Q: The target is the RES domain-containing protein from a Vulcanimicrobiota bacterium, and the binder is a 72-residue minibinder. What are the two sequences?

A: Both are numbered from the first residue shown.
Target: MIRAWRLTRRTHAVPSSAAFSGRGAELNGGRWNAVGTPAAYGSASAALAALEYLVHVDPEELPADLVFAEVSFDEVDVESCTPPPGWRESGSETAVTFGEAWLHEQRSLVLAVPSAVIAFEMNYVFNPAHDRAGTLTVAENLIDFIFDDRLLPLSGRQEHPRQGP
Starting binder: NLFDFRGLTYRERYERLEFLRIVYRVLRRFLRYLEKNPEFLKNPEIAKAAEEAEEFAEKIDFVINAGGQGLI

Here is the predicted structure of the unmutated complex.
């Protein structure tokens, strides 16, 4: 059994299975899917999921209700990816083209892809249209998360009062 | 329609999301200012602008947190 995590707002993870429905990426597209094609995304570690979230949002506007959602799946359902050249570049269509082929062909339930943030670590793409999609197990309990203040820009924060001696 | 991504390339979606993040920052700063200065909400034009800003910010939030997190 392999586990993956996604960091999102609690309001988008009620019930917890909503965090892996693929609906958000269907509406807006993702690195490995085009607009209109459902795809769910997760990271191989919670630390990577947090970094993936952090690089795509304004750190001065972090939500207060962030949660980790966890999904489990069988390793036999995972296809390894030799990523196409240019998959990492912003503005390149290469990863989307590769992922669309994988999604429409329904070759496997889970595609292991490199992270654009830490290329030797893995993210997972889940195909909700695959006939084995019902085997994905999403944990019912969500895990509250708050980024450490030291990760945030100081420019938008008020100084804390000094504590007494 | 800033929230309709159909027909956009990956590059166009990336650029749209960057623009929406900037708009989100401006809208959130405006709404926080009104929270700290609630007397301005007695003006019906400001109250309407706040309601529209909150609705718009909520749509951007969904794109960023639910949809735009497709590991872009």
């Amino acid at each position: 059994m392999i586990r993956a995590w996604r960091l999102t707002r609690r309001t988008h993870a009620v019930p917890s299975s909503a965090a892996f429905s693929g609906r958000g990426a269907e509406l807006n597209g993702g690195r490995w899917n085009a607009v209109g094609t459902p795809a769910a995304y997760g990271s191989a570690s919670a630390a990577l999921a947090a970094l993936e979230y952090l690089v795509h949002v304004d750190p001065e506007e972090l939500p207060a209700d962030l949660v980790f959602a966890e999904v489990s799946f069988d390793e036999v359902d995972v296809e390894s990816c030799t990523p196409p050249p240019g998959w990492r570049e912003s503005g390149s269509e290469t990863a989307v083209t590769f992922g669309e082929a994988w999604l429409h062909e329904q070759r496997s339930l889970v595609l292991a892809v490199p992270s654009a943030v830490i290329a030797f670590e893995m993210n997972y793409v889940f195909n909700p249209a695959h006939d084995r999609a019902g085997t994905l197990t999403v944990a019912e309990n969500l895990i509250d998360f708050i980024f450490d203040d030291r990760l945030l820009p100081l420019s938008g924060r008020q100084e804390h009062p000094r504590q007494g001696p | 329609n800033l929230f309709d991504f159909r027909g956009l390339t990956y590059r166009e979606r990336y650029e749209r999301l960057e623009f929406l993040r900037i708009v989100y920052r401006v809208l959130r700063r405006f709404l926080r200012y009104l929270e700290k200065n609630p007397e301005f909400l007695k003006n019906p034009e400001i109250a309407k602008a706040a309601e529209e800003a909150e609705e718009f910010a909520e749509k951007i939030d969904f794109v960023i947190n639910a949809g735009g997190q497709g590991l872009i």
The structures described here, and the verdicts on binding, come from a structure prediction model and not from a laboratory; whether any design really binds is unknown.

Q: Where does the starting binder sit?

A: Its helix 1 runs along two acidic stretches of the target. Binder Tyr10 lies by target Gly30, Arg31, Ser90 and Val96, while binder Arg25, Arg29 and Arg32 form salt bridges with target Asp58, Glu60 and Glu61. Binder helix 3 covers another face: Phe62 packs against target His12 and Leu27, and Asn65 meets target Arg6, Thr8, Arg9 and Tyr53. This is the first parent sequence.

Q: The first round combines Y10W, R32D and A66L. How does it compare with the parent sequence?

A: With Y10W+R32D+A66L, predicted affinity falls sharply, and the parent sequence is kept. The model no longer places the binder reliably, so there are no new contacts to read. In the parent, Arg32 pairs with target Glu61 and the backbone of Ala66 hydrogen-bonds to target Arg6. Asp32 would set a negative charge near a negative glutamate, a likely handicap, though the three mutations cannot be separated.

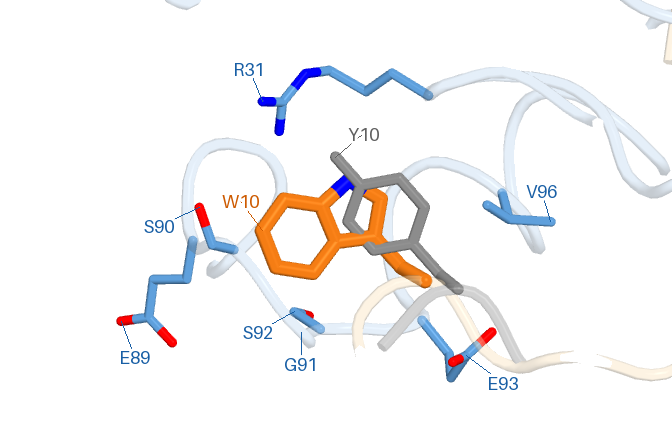
Y10W laid onto the earlier pose near target Arg31, Ser90 and Glu93, with the old side chain gray, the new one orange and the target blue. These views use one predicted model apiece and draw its polar contacts as dashes; some don't hold up in repeat predictions, and the text doesn't count them.

Q: The next round changes only helix 3 and the tail: N65D, A66I, L71N and I72E. What happens?

A: The modelled interface deteriorates badly under N65D+A66I+L71N+I72E, so the parent sequence stands. Again no dependable placement emerges. Asn65 had been hydrogen-bonded to target Tyr53 through its side chain and to Arg6 and Thr8 through its backbone; Leu71 and Ile72 only grazed the target. The contacts do not show which mutation does the damage.

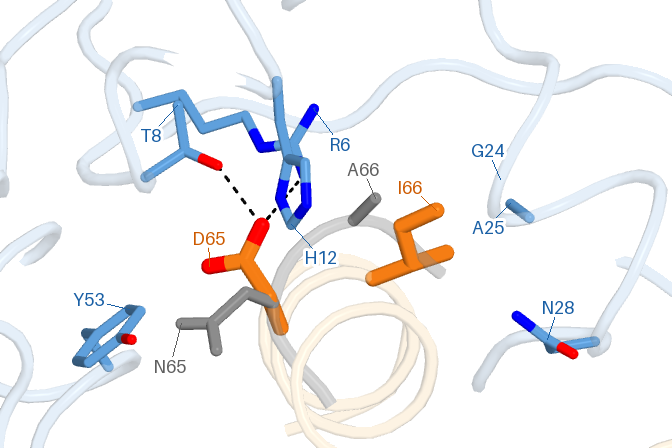
N65D and A66I beside target Arg6, Thr8, His12 and Tyr53.

Q: What do Y10E, R11Y and R25K do together in helix 1?

A: Predicted affinity falls, though less drastically, and Y10E+R11Y+R25K is dropped. Glu10 still touches target Glu93 and Val96 but gives up Gly30, Arg31 and Ser90, along with the backbone hydrogen bond to Glu93. Tyr11 has no lasting contact, whereas Lys25 keeps the salt bridge with target Asp58. Like charges at binder Glu10 and target Glu93 probably contribute.

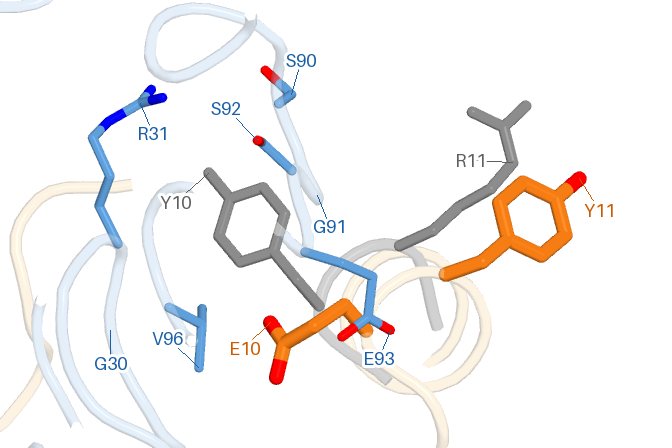
Y10E and R11Y near target Arg31, Gly91, Glu93 and Val96.

Q: And R21E, Y24K and R32I, still on helix 1?

A: R21E+Y24K+R32I makes the modelled interface deteriorate severely, leaving the parent sequence in place. The binder's position is lost in the prediction. Before the change, Arg21 lies on target His56, Tyr24 rests on Glu61 and Arg32 pairs with Glu61. Two arginines disappear beside an acidic loop, which may well weaken the attraction, even though Lys24 adds a positive charge back.

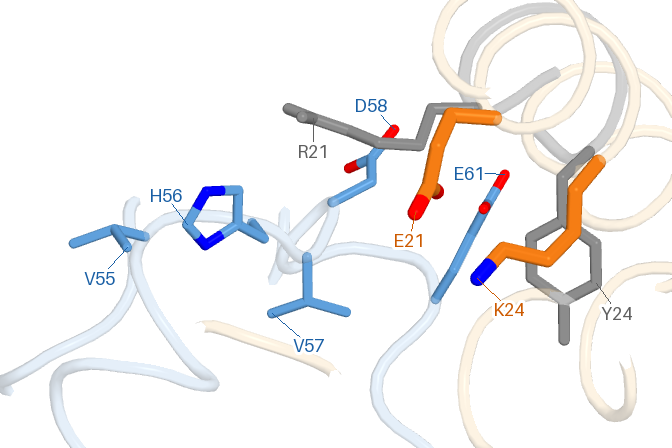
R21E and Y24K around target His56, Asp58 and Glu61.

Q: The following round takes R6S, L17F and N65D. Does N65D behave differently in this company?

A: This time the modelled interface improves: R6S+L17F+N65D becomes the new parent sequence. Phe17 now packs on target His56, where Leu17 touched nothing steadily. Asp65 trades the old contacts for side-chain hydrogen bonds to target Thr8, His12 and the backbone of Arg9. Ser6 stays as marginal as Arg6 was. The added aromatic and polar contacts plausibly help, but no single mutation can claim the gain.

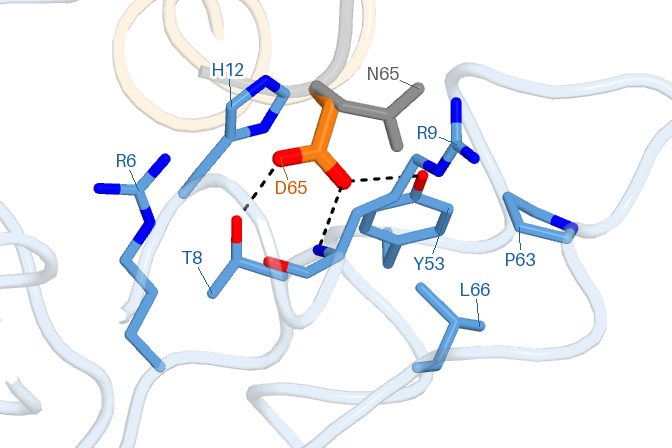
N65D among target Thr8, Arg9, His12 and Tyr53.

Q: From that parent, what follows from R13T, R21A, G70Q and L71Q?

A: Predicted affinity drops steeply with R13T+R21A+G70Q+L71Q, which is discarded. No trustworthy pose remains. In the parent, Arg13 hydrogen-bonds to the target backbone at Asn28, Gly30 and Asn33, and Arg21 does so at His56. Thr13 and Ala21 are much shorter, so those reaches are probably lost. Gly70 and Leu71 had met target Arg31 through their backbones, and their share is unclear.

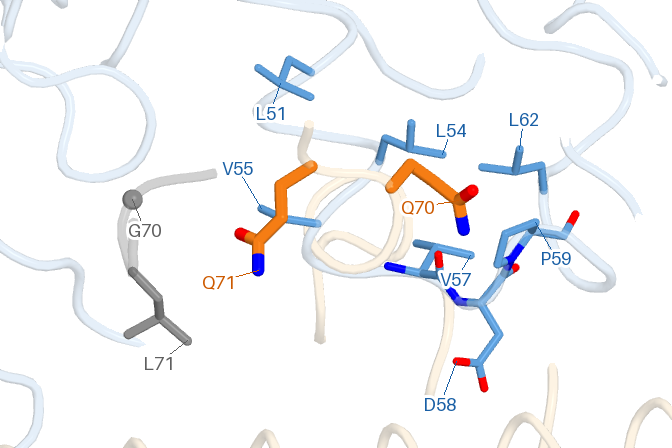
G70Q and L71Q laid onto the earlier pose near target Leu54, Val55 and Asp58.

Q: Y24F, F62W, A66V and G70D come next. How do they fare?

A: The modelled interface improves, and Y24F+F62W+A66V+G70D is carried forward. Phe24 keeps the old contact with target Glu61. Trp62 adds target Gly24 to His12 and Leu27, while Val66 packs on His12 and gains a backbone hydrogen bond to Arg6. Asp70 forms a salt bridge with target Arg6, hydrogen-bonds to the backbone of Ala25 and touches Tyr41. Opposite charges at Asp70 and Arg6 are a likely asset, though the gain belongs to the set.

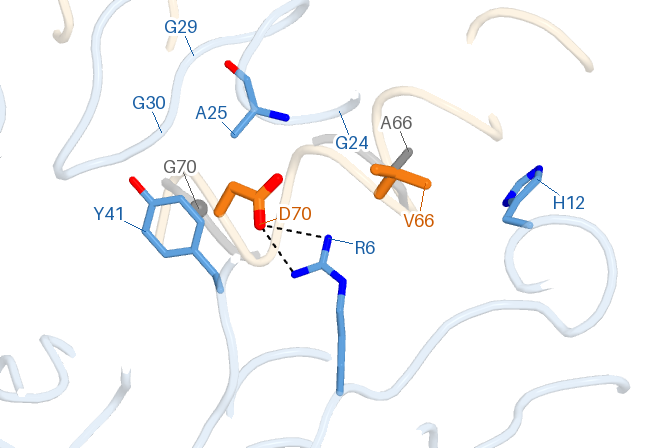
A66V and G70D near target Arg6, His12, Ala25 and Tyr41.

Q: What about S6G, R29Q and I64S?

A: S6G+R29Q+I64S brings a large fall in predicted affinity, so the parent sequence is unchanged. The prediction offers no reliable pose to inspect. Arg29 had held a salt bridge with target Glu60, which uncharged Gln29 cannot form; that is one plausible cost. Ser6 was peripheral, and Ile64 reached target His56 by its backbone, so contacts alone do not explain what I64S does.

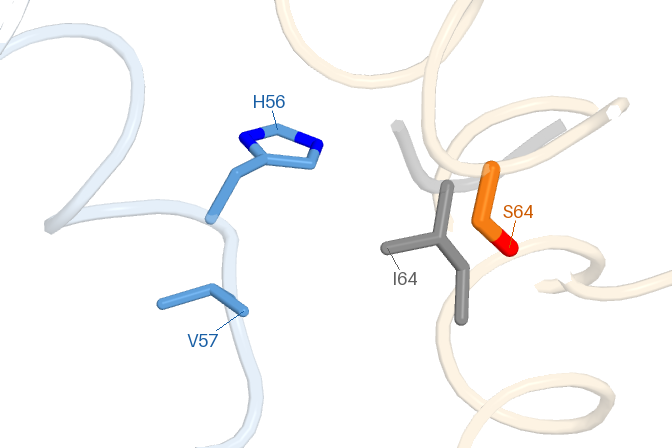
I64S beside target His56 and Val57.

Q: F17Y, R32K and D70A look milder. Are they?

A: No: the modelled interface deteriorates greatly with F17Y+R32K+D70A, and the parent sequence remains. Tyr17 still packs on target His56 and even hydrogen-bonds to its backbone. Lys32 keeps its salt bridge with Glu61 but loses the one with Glu60. Ala70 retains packing on Ala25 and Tyr41, yet forfeits the salt bridge with Arg6 and the side-chain hydrogen bond to Ala25. Losing charge pairs may explain part of the fall.

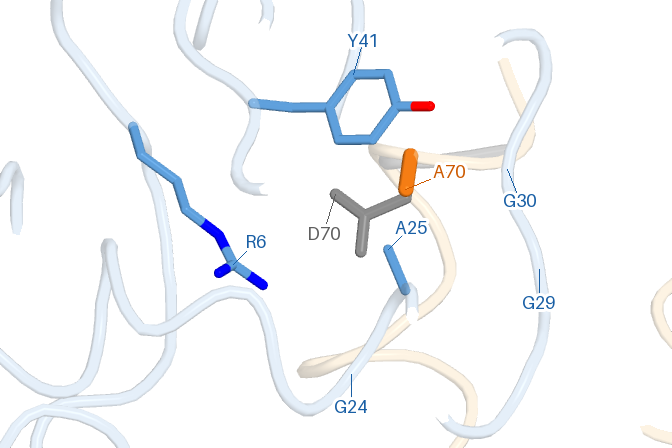
D70A among target Arg6, Ala25 and Tyr41.

Q: Now T9K, R32E and Q69K: what does the model predict?

A: Predicted affinity falls heavily for T9K+R32E+Q69K, and none of it is kept. The complex has no dependable placement. Thr9 had packed on target Glu93, Arg32 had paired with Glu60 and Glu61, and Gln69 had touched Arg6, Tyr53 and His56 while hydrogen-bonding to the backbone of Leu7. Glu32 would face two target glutamates of the same charge, a probable source of repulsion.

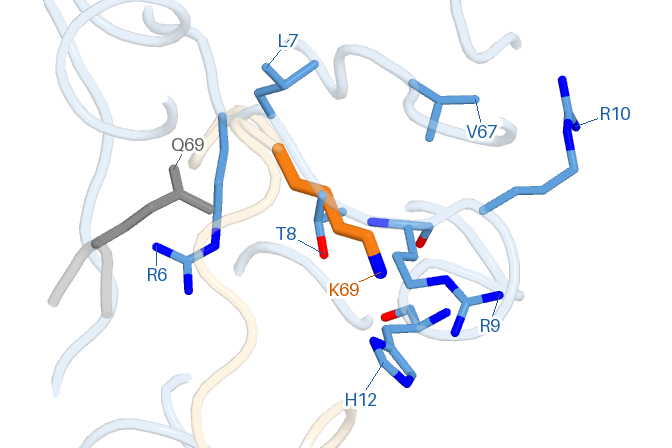
Q69K laid onto the earlier pose near target Arg6, Leu7 and Thr8.

Q: How do R21Y, R29N and L71F compare?

A: The modelled interface deteriorates, though not to the greatest degree, and R21Y+R29N+L71F is set aside. Tyr21 stays on target Asp58 through hydrogen bonds but loses the salt bridge, and Asn29 no longer holds Glu60. Phe71 gains a backbone hydrogen bond to Arg31. Elsewhere, binder Tyr10 slips away from target Gly30 and Ser90. Fewer positive charges beside the acidic loop probably matter.

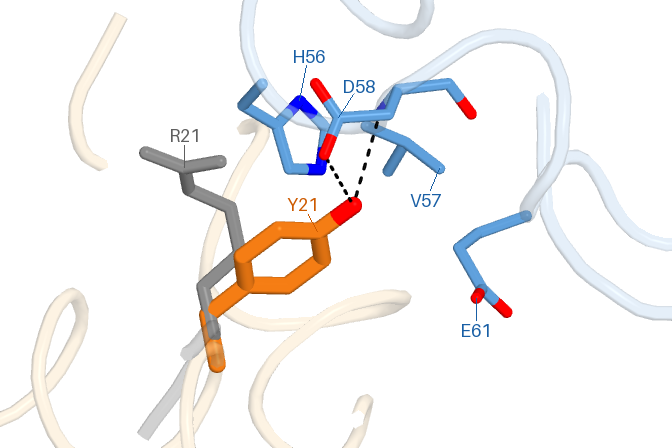
R21Y near target His56, Asp58 and Glu61.

Q: What if F17Y returns with Q69D and L71A?

A: F17Y+Q69D+L71A costs a great deal of predicted affinity; the parent sequence holds. No usable pose comes out. Gln69 is the best-connected of the three, touching target Arg6, Tyr53 and His56 and hydrogen-bonding to the backbone of Leu7. Asp69 is shorter and might not keep all of that, despite a charge opposite to Arg6. The contribution of each mutation stays unresolved.

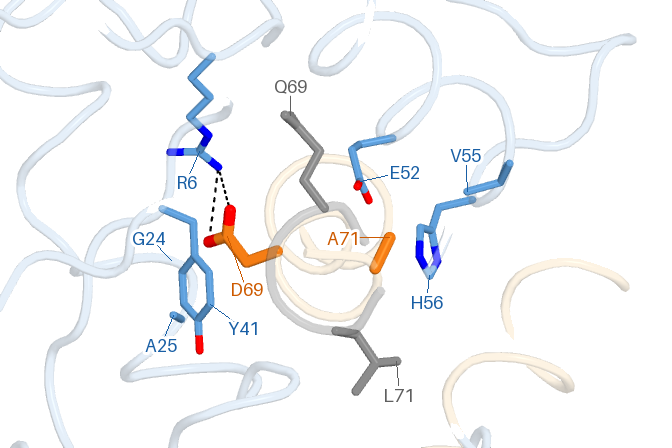
Q69D and L71A near target Arg6, Tyr41, Glu52 and His56.

Q: And F17L, D65S and Q69I?

A: The modelled interface again deteriorates by a wide margin, so F17L+D65S+Q69I goes no further. Leu17 loses its steady contact with target His56. Ser65 keeps only packing on Arg9, giving up Thr8, His12 and Tyr53. Ile69 still packs on Tyr53 and His56 but loses Arg6 and the side-chain hydrogen bond to Leu7. Replacing charged or polar side chains on this polar surface likely hurts.

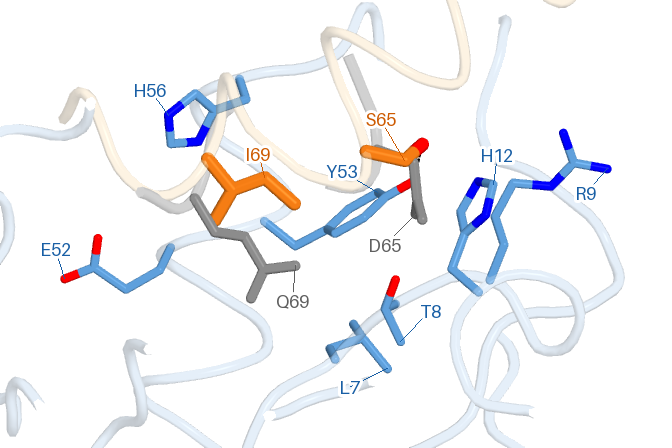
D65S and Q69I around target Thr8, His12, Tyr53 and His56.

Q: The next set is Y10L, R25M and V63D. What is the result?

A: Predicted affinity plunges with Y10L+R25M+V63D, and the parent sequence survives. The model cannot settle the binder on the site. Tyr10 had packed on target Gly30, Arg31, Ser90 and Val96 and hydrogen-bonded to Arg31; Arg25 had paired with Asp58. Leu10 has neither ring nor hydroxyl, and Met25 has no charge, so both changes plausibly cost something. Val63 was only near Asn28.

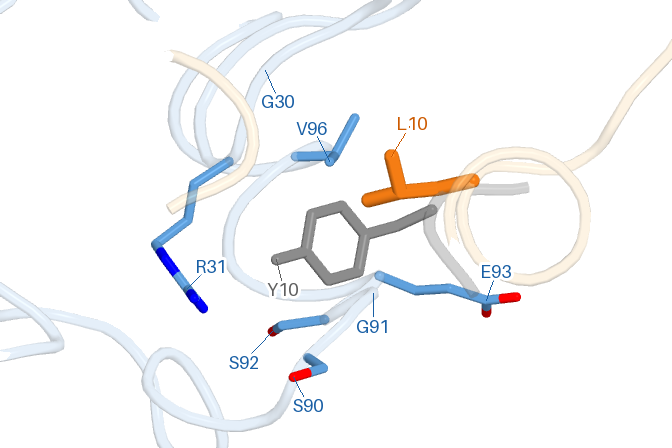
Y10L among target Arg31, Ser90, Glu93 and Val96.

Q: What do K42E, V66P and L71F do?

A: K42E+V66P+L71F makes the modelled interface much worse, and it is rejected. Residue 42 touches nothing before or after. Pro66 packs on target Tyr53 but loses the backbone hydrogen bond to Arg6 and the packing on His12, while Phe71 remains marginal. Binder Arg21 also lets go of Asp58. Proline generally suits the middle of a helix poorly, which may underlie the shift.

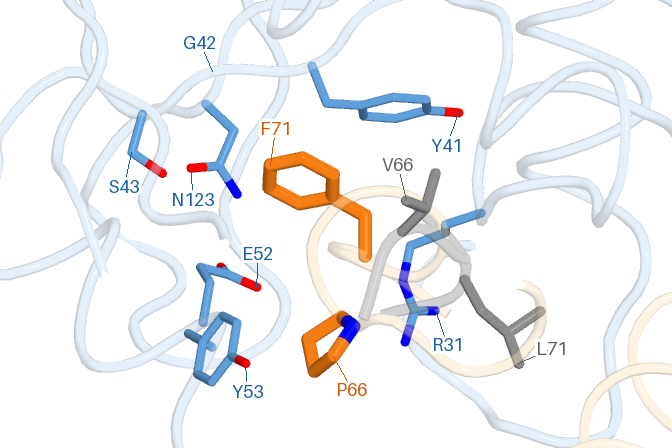
V66P and L71F near target Arg31, Glu52 and Tyr53, with the old binder laid onto the new pose.

Q: Then R13K, R21L and R28P, all in helix 1?

A: Predicted affinity falls steeply under R13K+R21L+R28P, leaving the parent sequence as before. No firm pose is predicted. Arg13 had hydrogen-bonded to the backbone of target Gly30, Arg21 had paired with Asp58 and Arg28 with Glu61. Lys13 preserves charge, but Leu21 and Pro28 do not, so lost charge pairing is a reasonable suspect.

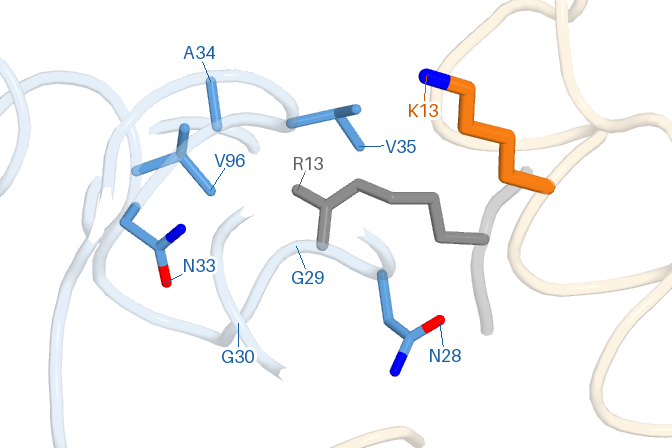
R13K laid onto the earlier pose near target Asn28, Gly29 and Gly30.

Q: How does the parent sequence take R11T, F24H and V66N?

A: The modelled interface deteriorates to a moderate extent, and R11T+F24H+V66N is not adopted. Thr11 makes a side-chain hydrogen bond to the backbone of target Gly91, and His24 still packs on Glu61. Asn66, however, loses the backbone hydrogen bond to Arg6 and firm packing on His12. Binder Tyr10 also leaves Gly30 and Ser90. Polar Asn66 may simply suit this spot less than valine.

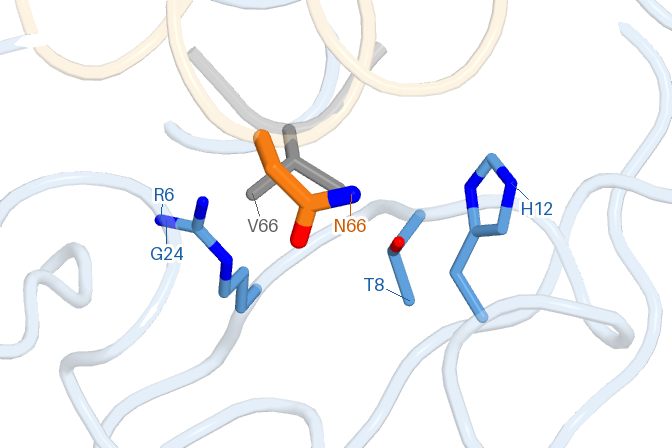
V66N near target Arg6, Thr8, His12 and Gly24.

Q: I22G, E35K and F56I sit away from the target. Can they matter?

A: In the prediction they do: the modelled interface improves, and I22G+E35K+F56I enters the parent sequence. None of the three touches the target before or after. The one visible change is that binder Arg21 now packs on target His56 while keeping its salt bridge with Asp58. The contacts do not otherwise explain the gain; an effect through the binder's own fold is possible but unproven.

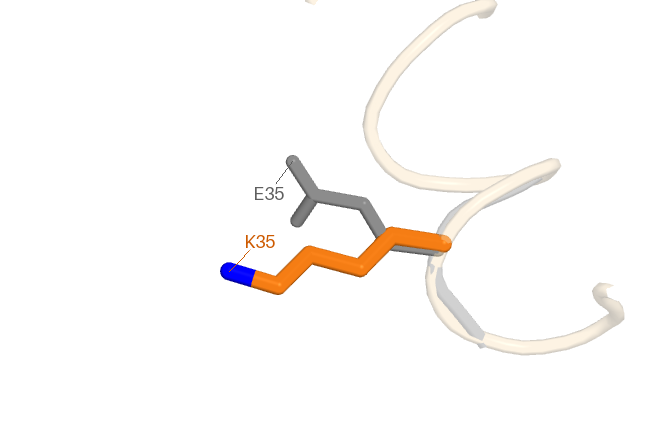
E35K on the binder, with no target residue close enough to be drawn.

Q: Which sequence is the overall best, and how does it differ from the start?

A: It is the parent sequence after I22G+E35K+F56I, also carrying R6S, L17F, Y24F, F62W, N65D, A66V and G70D. Its predicted affinity is far higher than that of the starting binder.
Best design: NLFDFSGLTYRERYERFEFLRGVFRVLRRFLRYLKKNPEFLKNPEIAKAAEEAEEIAEKIDWVIDVGGQDLI

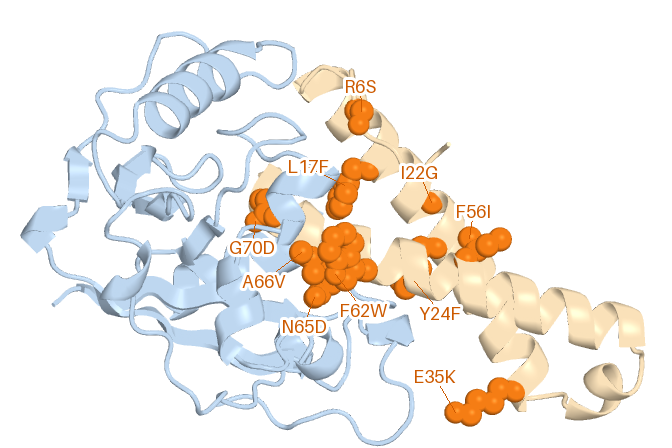
The whole final complex, target pale blue and binder pale orange, with side chains that differ from the start as orange spheres.

Q: What does this target want from a binder?

A: The predictions favor a positively charged helix 1 against the target's acidic loop. Arginines at binder positions 21, 25, 28, 29 and 32 face Asp58, Glu60 and Glu61, and every set that replaces one of them loses, even where lysine keeps a salt bridge. Arg13 also looks worth keeping for the backbone near Gly30. Position 10 favors tyrosine: sets with tryptophan, glutamate or leucine all fall. Aromatic side chains suit positions 17 and 24, with phenylalanine in the best design, and Trp62 covers His12, Gly24 and Leu27.

On helix 3, the favored pattern is Asp65 toward Thr8, Arg9 and His12, small greasy Val66 by His12, Gln69 near Leu7 and Tyr53, and Asp70 paired with Arg6. Asp65 appears in both a losing and a winning set, so its neighbors matter. The things to avoid are negative charge facing the acidic loop, proline within the helices, and loss of the polar contacts at 65, 69 and 70. Since mutations always arrive in groups, these remain leanings about single positions, not proof.